# Designing a minibinder against a Bacteroidales prolyl isomerase

The target was a peptidyl-prolyl cis-trans isomerase from Bacteroidales, possibly a single domain of the full protein. Enzymes of this class speed rotation about the peptide bond preceding proline.

Target sequence: MKVSKNTVVSVSYQLFCGDEGEKEELMEQTKKNQPYKFTCGAGTELEKFEENLMGKSVGDSFDFYIECQDAYGEYDDDKVVTVPKSTFLVDGEIDEEEIYVDNLITMSMEDGQKRDAVIIDMTEDEVTLDFNHLLAGERLHFVGTIVDVRKSTK

Starting binder, 86 residues: QITEEEKERRKRLRRMFREALEILRALYAKKKKGKVFVVGDDDDDDDEEIEALIKKLAGSSAASKQFWENLEQLVRLIMRRERRRQ

Co-folded model of the target and the binder:
Amino acid sequence: MKVSKNTVVSVSYQLFCGDEGEKEELMEQTKKNQPYKFTCGAGTELEKFEENLMGKSVGDSFDFYIECQDAYGEYDDDKVVTVPKSTFLVDGEIDEEEIYVDNLITMSMEDGQKRDAVIIDMTEDEVTLDFNHLLAGERLHFVGTIVDVRKSTK
Amino acid sequence: QITEEEKERRKRLRRMFREALEILRALYAKKKKGKVFVVGDDDDDDDEEIEALIKKLAGSSAASKQFWENLEQLVRLIMRRERRRQ
């Protein structure tokens, strides 16, 4: 049976990140004997991930790249925002256990939504926040094998 | 547009997320074998929220659109929980 729409697909894989000409870094992988299972065509996976698996059979290997525009998008400089350090004052003081460079924090936006950001810089007066997706601007590299393919029972 | 310093910072952050996920998956795999009945209906503390996120992560992968959103939430909760314990 081949990977197609409405098949339940199990894969074993490694995901690496890094642009061409750069050292790739391992971001995520399936554990031995714990393949990842998904239903092809259910809308839960990146479209290019499913497209690159289409037509493969059990035992087939795969090794493909997904460019950032087909994954989590380009890195967007407009999502890097600098705010006054006074934004983080509580009773005149900054919580240095939470407000430090490289920490992940949640910001309440003016539209009422909450957004996660990374603190990428701090000066005496300002904090710079990066609201980009963790993988924005990254090319994804998937390497693995098709472990099982079955028809969906539903 | 992204500088080399920003690229290196983001790589470091991604490694931290990956390492945290490996530790948490291992911890929750051990806990799940010992106690399988934990239901997220009791929302009294961060431990149940953390368990729910680990369960969601175990049912998804880095190819899933929702994986990274759930991972960010999990890392944030764990960082908040660890600050409270100190």

The site spanned several strands and loops of the target. It combined hydrophobic residues such as M27, L104 and L134 with acidic ones such as E28, D116 and E138. The binder met it with helix 1, helix 3 and the loop leading into helix 3.

Nothing here was measured: the structures were predictions, and every verdict on binding was inferred from them. Each candidate was built from the working design, the best sequence up to that point, and compared with it.

## Helix 1 and the neighboring loops

I2M, near the binder's N-terminus, was predicted to be tolerated. Methionine rested against the target's Y75 as isoleucine had, so either hydrophobic side chain seemed to serve. The working design stayed as it was.

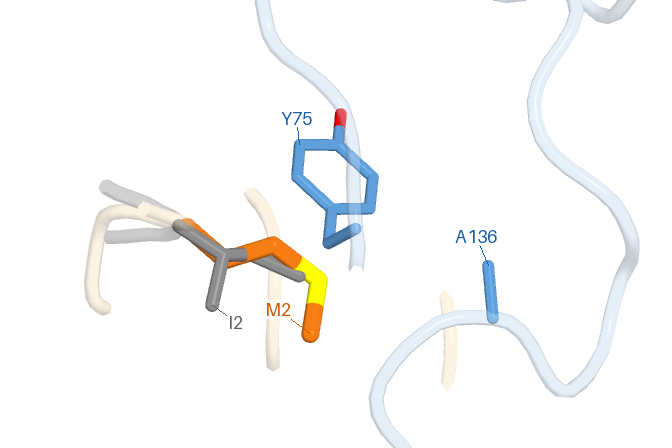
I2M is shown with target Y75 and A136, with the old side chain in gray, the new one in orange and target residues in blue. Dashes in these pictures mark polar contacts in a single prediction; only those that persist from model to model count as bonds in the text.

A63G, in the loop before helix 3, came out level in the prediction and was not kept. Glycine lost alanine's contact with the target's F49 and F142 but retained the backbone hydrogen bond to L46. The main chain may have mattered more here than the methyl group.

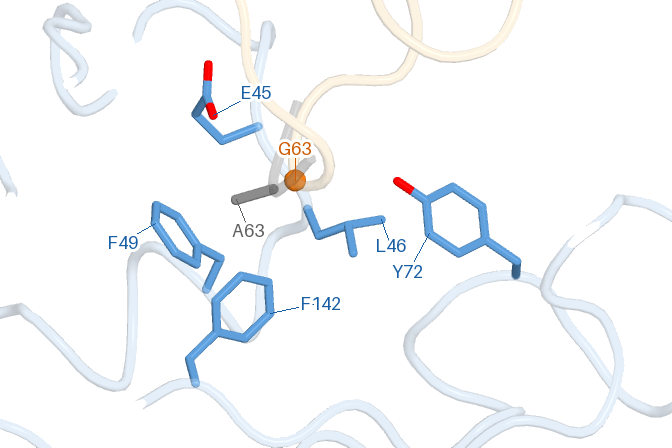
A63G is shown with target E45, L46, F49, Y72 and F142.

R12N, in helix 1, made no appreciable computed difference and was set aside. Arginine had formed a salt bridge with the target's D102, which neutral asparagine cannot do. The candidate's pose was uncertain, so its contacts could not explain the result.

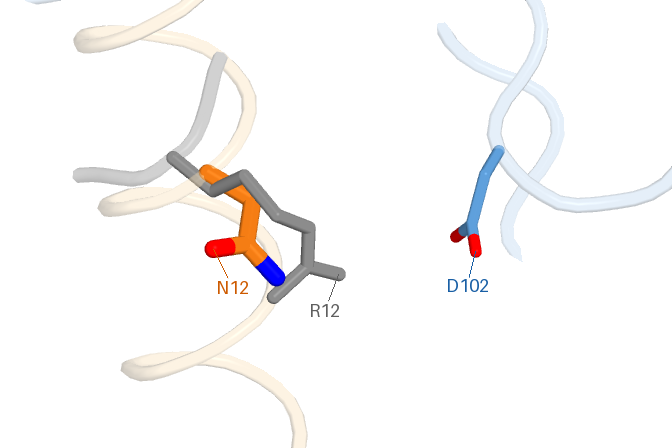
R12N is shown with target D102.

R18E in helix 1, paired with A62L in the loop, came out behind in the prediction and was dropped. The binder's R18 had touched target M27 and hydrogen-bonded to the L26 backbone. Its A62 had sat against target L15 and E28, with backbone hydrogen bonds to Y13 and Y72. No reliable pose emerged. An acid facing an acidic surface, or leucine crowding a tight turn, could each have been responsible.

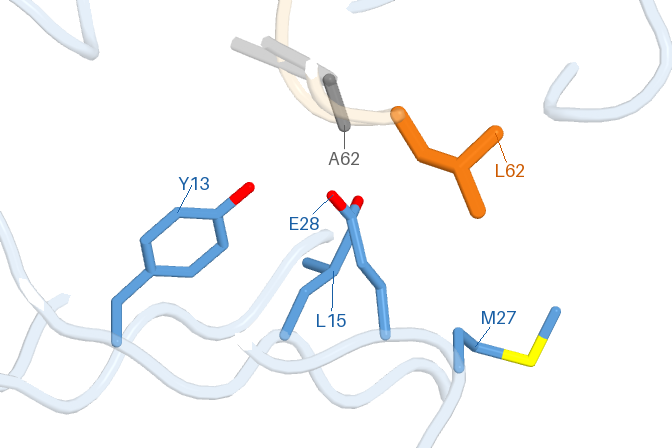
A62L is shown with target Y13, L15, M27 and E28.

R14K, in helix 1, was predicted to be tolerated, though it was not adopted. Like arginine, lysine lay along the target's M27, L134 and E138 and formed a salt bridge with E138. Both residues offer a long, greasy stem with a positive tip, a good match for this mixed patch.

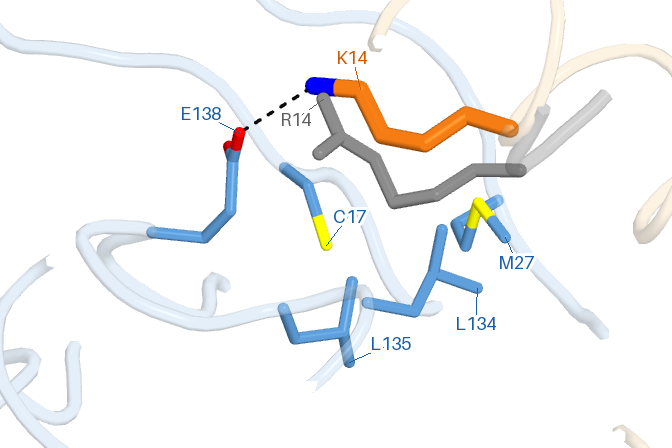
R14K is shown with target C17, M27, L134, L135 and E138.

## The helical faces over the site

R25H, further along helix 1, was computed to be favorable and entered the working design. Arginine's salt bridge with target E28 disappeared, and histidine only grazed K31. Elsewhere, the binder's E6 and R9 gained contact with target Y75, while its I2 lost that contact and its R10 lost hydrogen bonds to the H133 and L134 backbone. These shifts did not clearly account for the gain.

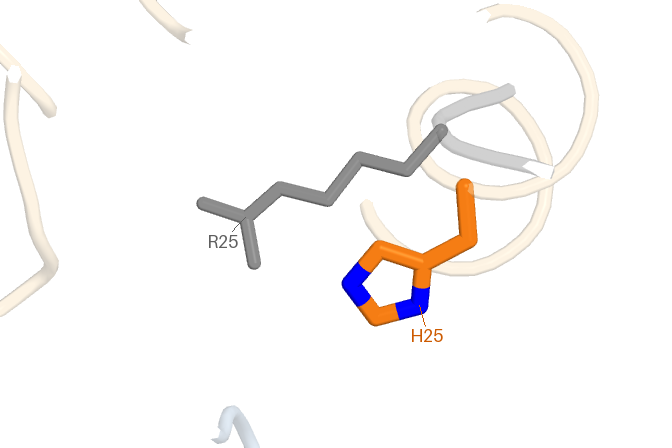
R25H is shown with the old binder laid onto the new pose and no target residue close enough to draw.

R14I in helix 1, together with R83F in helix 3, was predicted to be severely damaging and was discarded. The binder's R14 had touched target M27 and paired with E138, while its R83 had leaned on Y100. The new pose was unreliable. Since lysine had been accepted at position 14, losing the charge there was a plausible cause, but R83F could not be excluded.

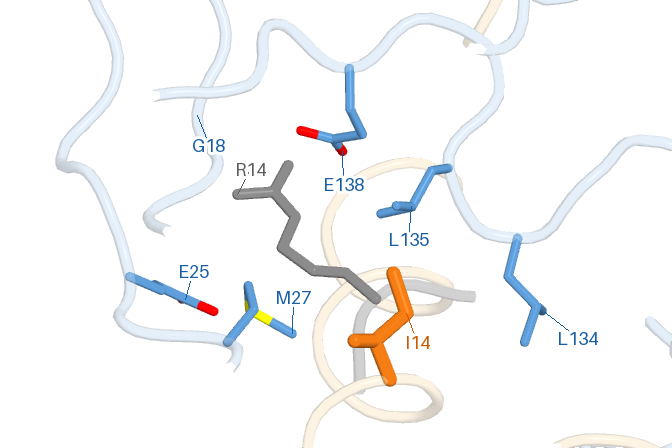
R14I is shown with target G18, E25, M27, L134, L135 and E138.

L13V with F17H, both in helix 1, came out far behind in the prediction and was also discarded. Leucine had contacted the target's Y75, V118 and L134, and phenylalanine its M27, L134 and L135. The candidate could not be placed with confidence. Valine is shorter and less suited to helices, and histidine is more polar, so either may have spoiled the cover over this hydrophobic patch.

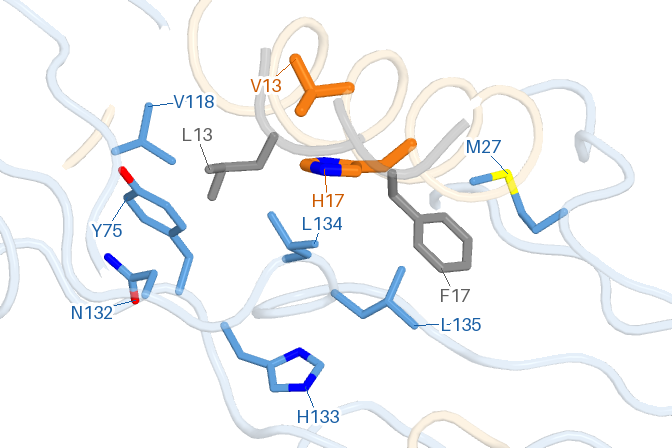
L13V and F17H are shown laid onto the earlier design's pose, with target M27, Y75, V118, N132, H133, L134 and L135.

## Around the loop into helix 3

S61G and S64N together were predicted to be advantageous, and both joined the working design. Position 61 gave up a hydrogen bond to target Y13 and now only brushed Y13 and Y36. Position 64 went from glancing contacts to backbone hydrogen bonds with target E45 and Y72. The binder's A62 also settled against Y13, and its K65 against T44. Glycine and asparagine both accommodate unusual backbone angles, which may have helped the loop fit, but their contributions were not separated.

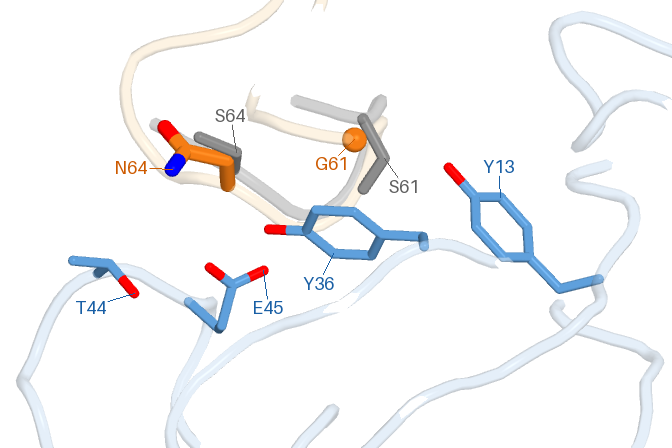
S61G and S64N are shown with target Y13, Y36, T44 and E45.

Back in helix 1, R10E was computed to be unfavorable and was rejected. Arginine had rested on the target's Y75, whereas glutamate put a negative charge near E138. Repulsion between the acids was a likely explanation.

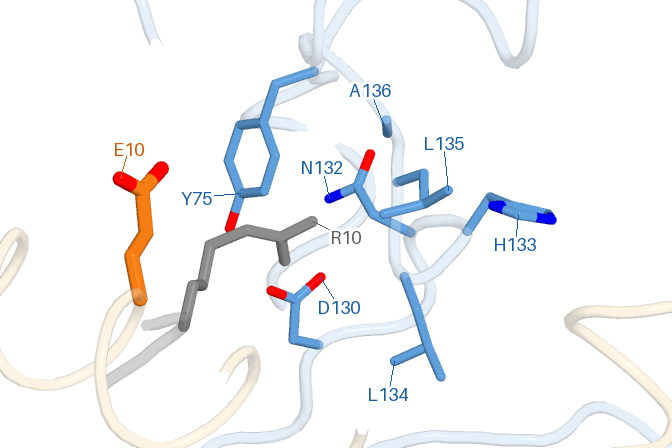
R10E is shown with target Y75, D130, N132, H133, L134, L135 and A136.

V75L, in the binder's helix 3, left the prediction essentially unchanged and was not retained. Both side chains met the target's L104, and the extra carbon found no new partner.

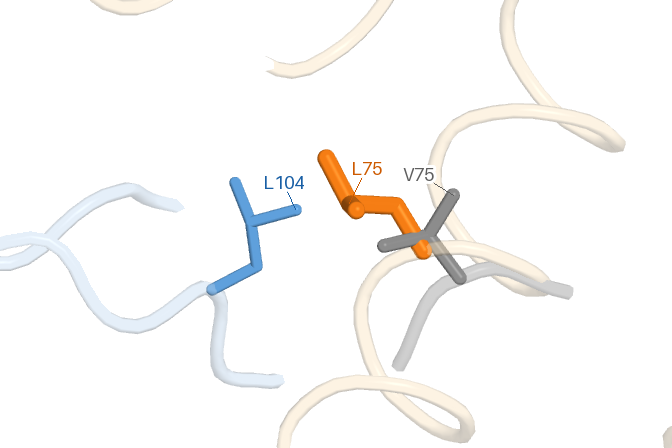
V75L is shown with target L104.

S60T, in the loop, was computed to be neutral and was passed over. Serine and threonine alike only skimmed the target's Y36, leaving little for an added methyl group to do.

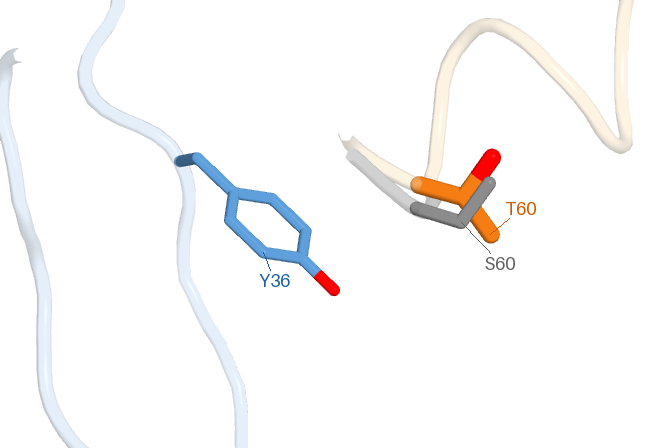
S60T is shown with target Y36.

## Helix 3 and the edges of the interface

E72F, in the binder's helix 3, came out far ahead in the prediction and became part of the working design. Glutamate had sat close to the like-charged target D116. Phenylalanine instead nestled against L104, D116 and A117, probably relieving repulsion and burying hydrophobic surface in a single step. Nearby, the binder's Q73 gained a hydrogen bond to target T106 and its M79 reached L104. Its H25 also bonded to target E28, although its N64 lost the bond to target Y72.

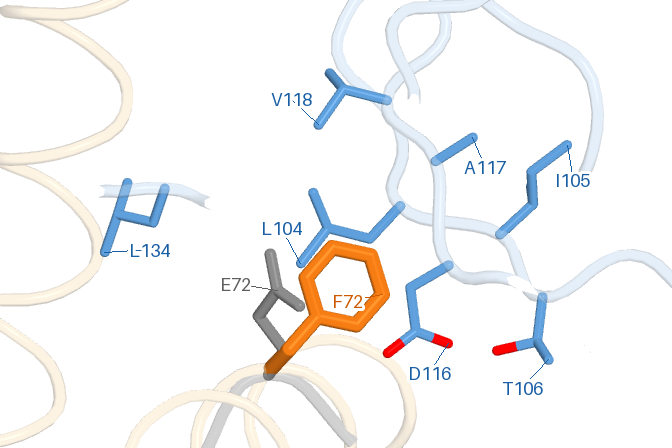
E72F is shown with target L104, I105, T106, D116, A117, V118 and L134.

V36D, in a binder loop away from the site, had no notable predicted effect and was left out. Neither residue made lasting contact with the target, so the added charge probably had nothing there to repel.

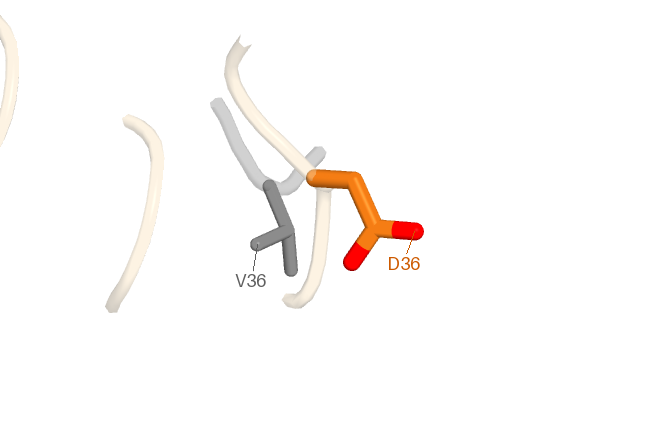
V36D is shown with no target residue close enough to draw.

E4P in helix 1, combined with A63G, was predicted to be tolerated but was not carried forward. Position 4 had no stable target contact before or after, and proline is often accepted at the start of a helix. Glycine again kept the backbone bond to target L46 while losing F49 and F142, and the binder's A62 now reached F142.

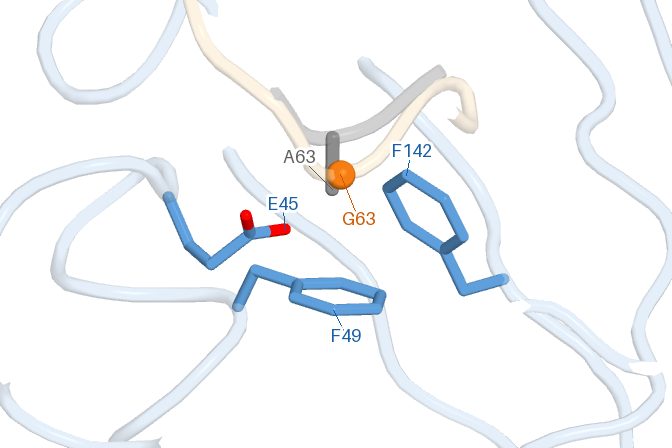
A63G, from the candidate with E4P, is shown with target E45, F49 and F142.

A63G with M79R in helix 3 came out behind in the prediction and was dropped. Glycine held the same backbone bond as before. Methionine had lain against the target's N103 and L104, but arginine made no persistent contact. Because A63G had been tolerated in other candidates, the lost packing at position 79 was the likelier cause.

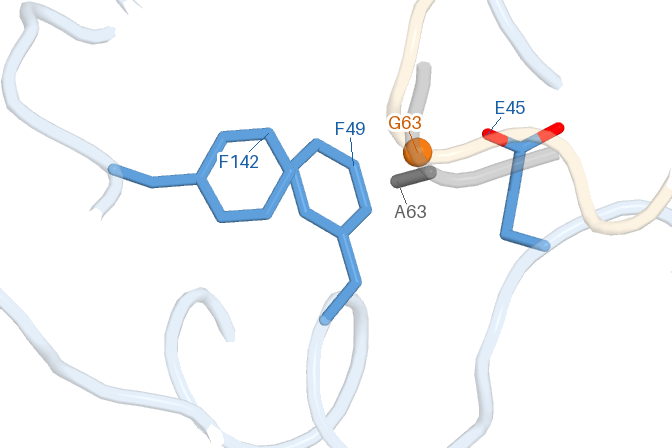
A63G, from the candidate with M79R, is shown with target E45, F49 and F142.

A29M in helix 1, alongside A63G, was computed to be on a par with the working design, which stayed unchanged. Alanine 29 had no steady partner, and methionine just reached the target's Q34. Glycine once more kept its bond to target L46, with the binder's A62 perhaps compensating at F142.

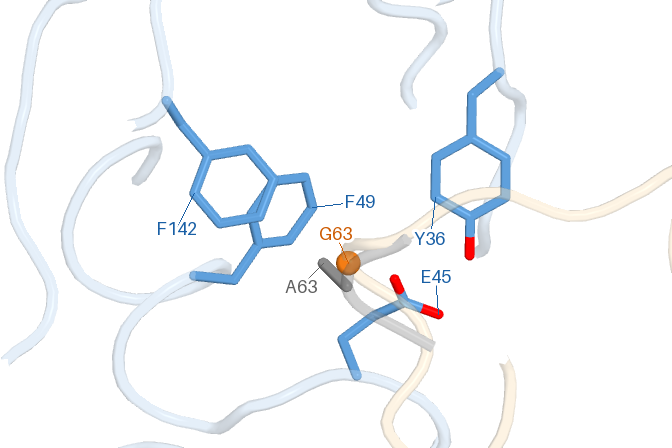
A63G, from the candidate with A29M, is shown with target Y36, E45, F49 and F142.

N64S, restoring the original loop residue, came out even in the prediction, and asparagine stayed. The backbone hydrogen bond moved from target E45 to Y72. Asparagine therefore seemed dispensable in this background, hinting that S61G had contributed to the earlier paired gain.

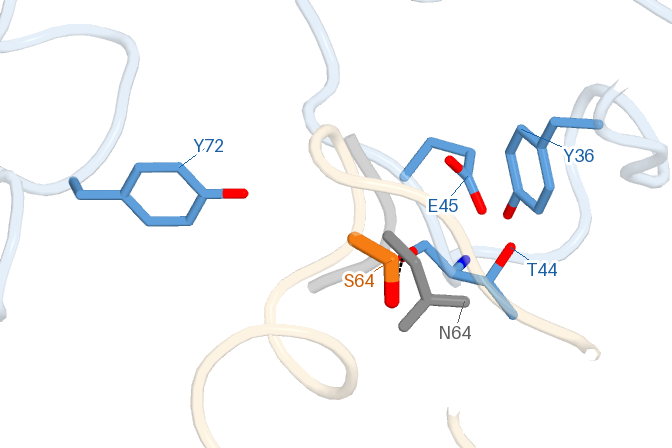
N64S is shown with target Y36, T44, E45 and Y72.

E6R, in helix 1, was predicted to be tolerated and was not adopted. Glutamate had only brushed the target's Y75, while arginine lay against it and formed a salt bridge with D77. However, the binder's R10 and R14 lost salt bridges to target D130 and E25, which may have offset the new pairing.

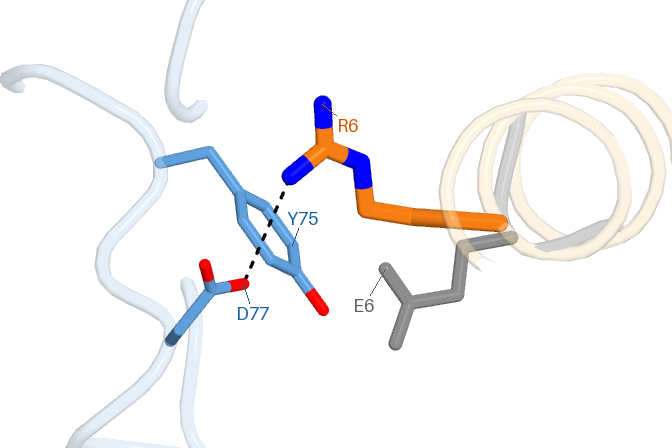
E6R is shown with target Y75 and D77.

## The resulting complex

The best design carried R25H, S61G, S64N and E72F. It came out far ahead of the starting binder in the prediction, with a confidently modelled interface.

Final sequence: QITEEEKERRKRLRRMFREALEILHALYAKKKKGKVFVVGDDDDDDDEEIEALIKKLAGSGAANKQFWENLFQLVRLIMRRERRRQ

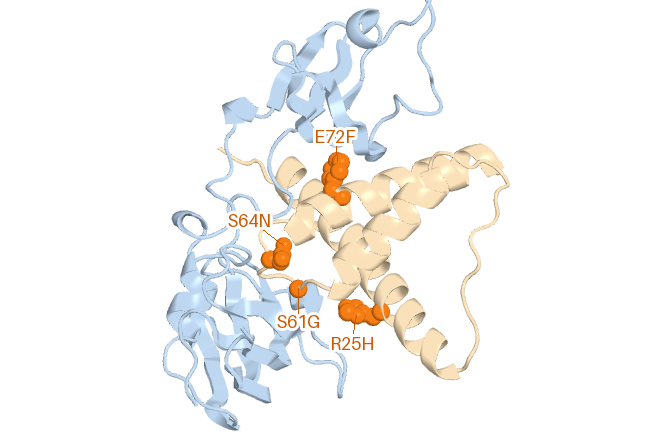
The whole final complex is shown with the target in pale blue, the binder in pale orange and the side chains that differ from the start as orange spheres.

## What this target wants from a binder

The predictions favored hydrophobic cover over the target's M27, L104, V118 and L134, supplied by the binder's L13, F17, W68, F72, V75 and M79. The clearest single lesson was phenylalanine in place of glutamate at position 72, beside target D116. Position 75 accepted valine or leucine. Candidates with smaller or more polar residues at 13 and 17, or arginine at 79, fared worse, though all involved paired substitutions.

Along helix 1, the predictions favored positive side chains facing the target's acids: arginine at 10, arginine or lysine at 14, and probably arginine at 18. Individual salt bridges were a poor guide, however. Histidine came out ahead of arginine at 25, and a new bridge from position 6 brought no net benefit.

The loop from binder positions 61 to 65 held on largely through backbone hydrogen bonds. The predictions favored keeping its residues compact, with glycine at 61, alanine at 62, alanine or glycine at 63, and asparagine or serine at 64. Above all, they argued against placing acids near the target's D116 or E138, and against thinning the hydrophobic contact over its L104 and L134.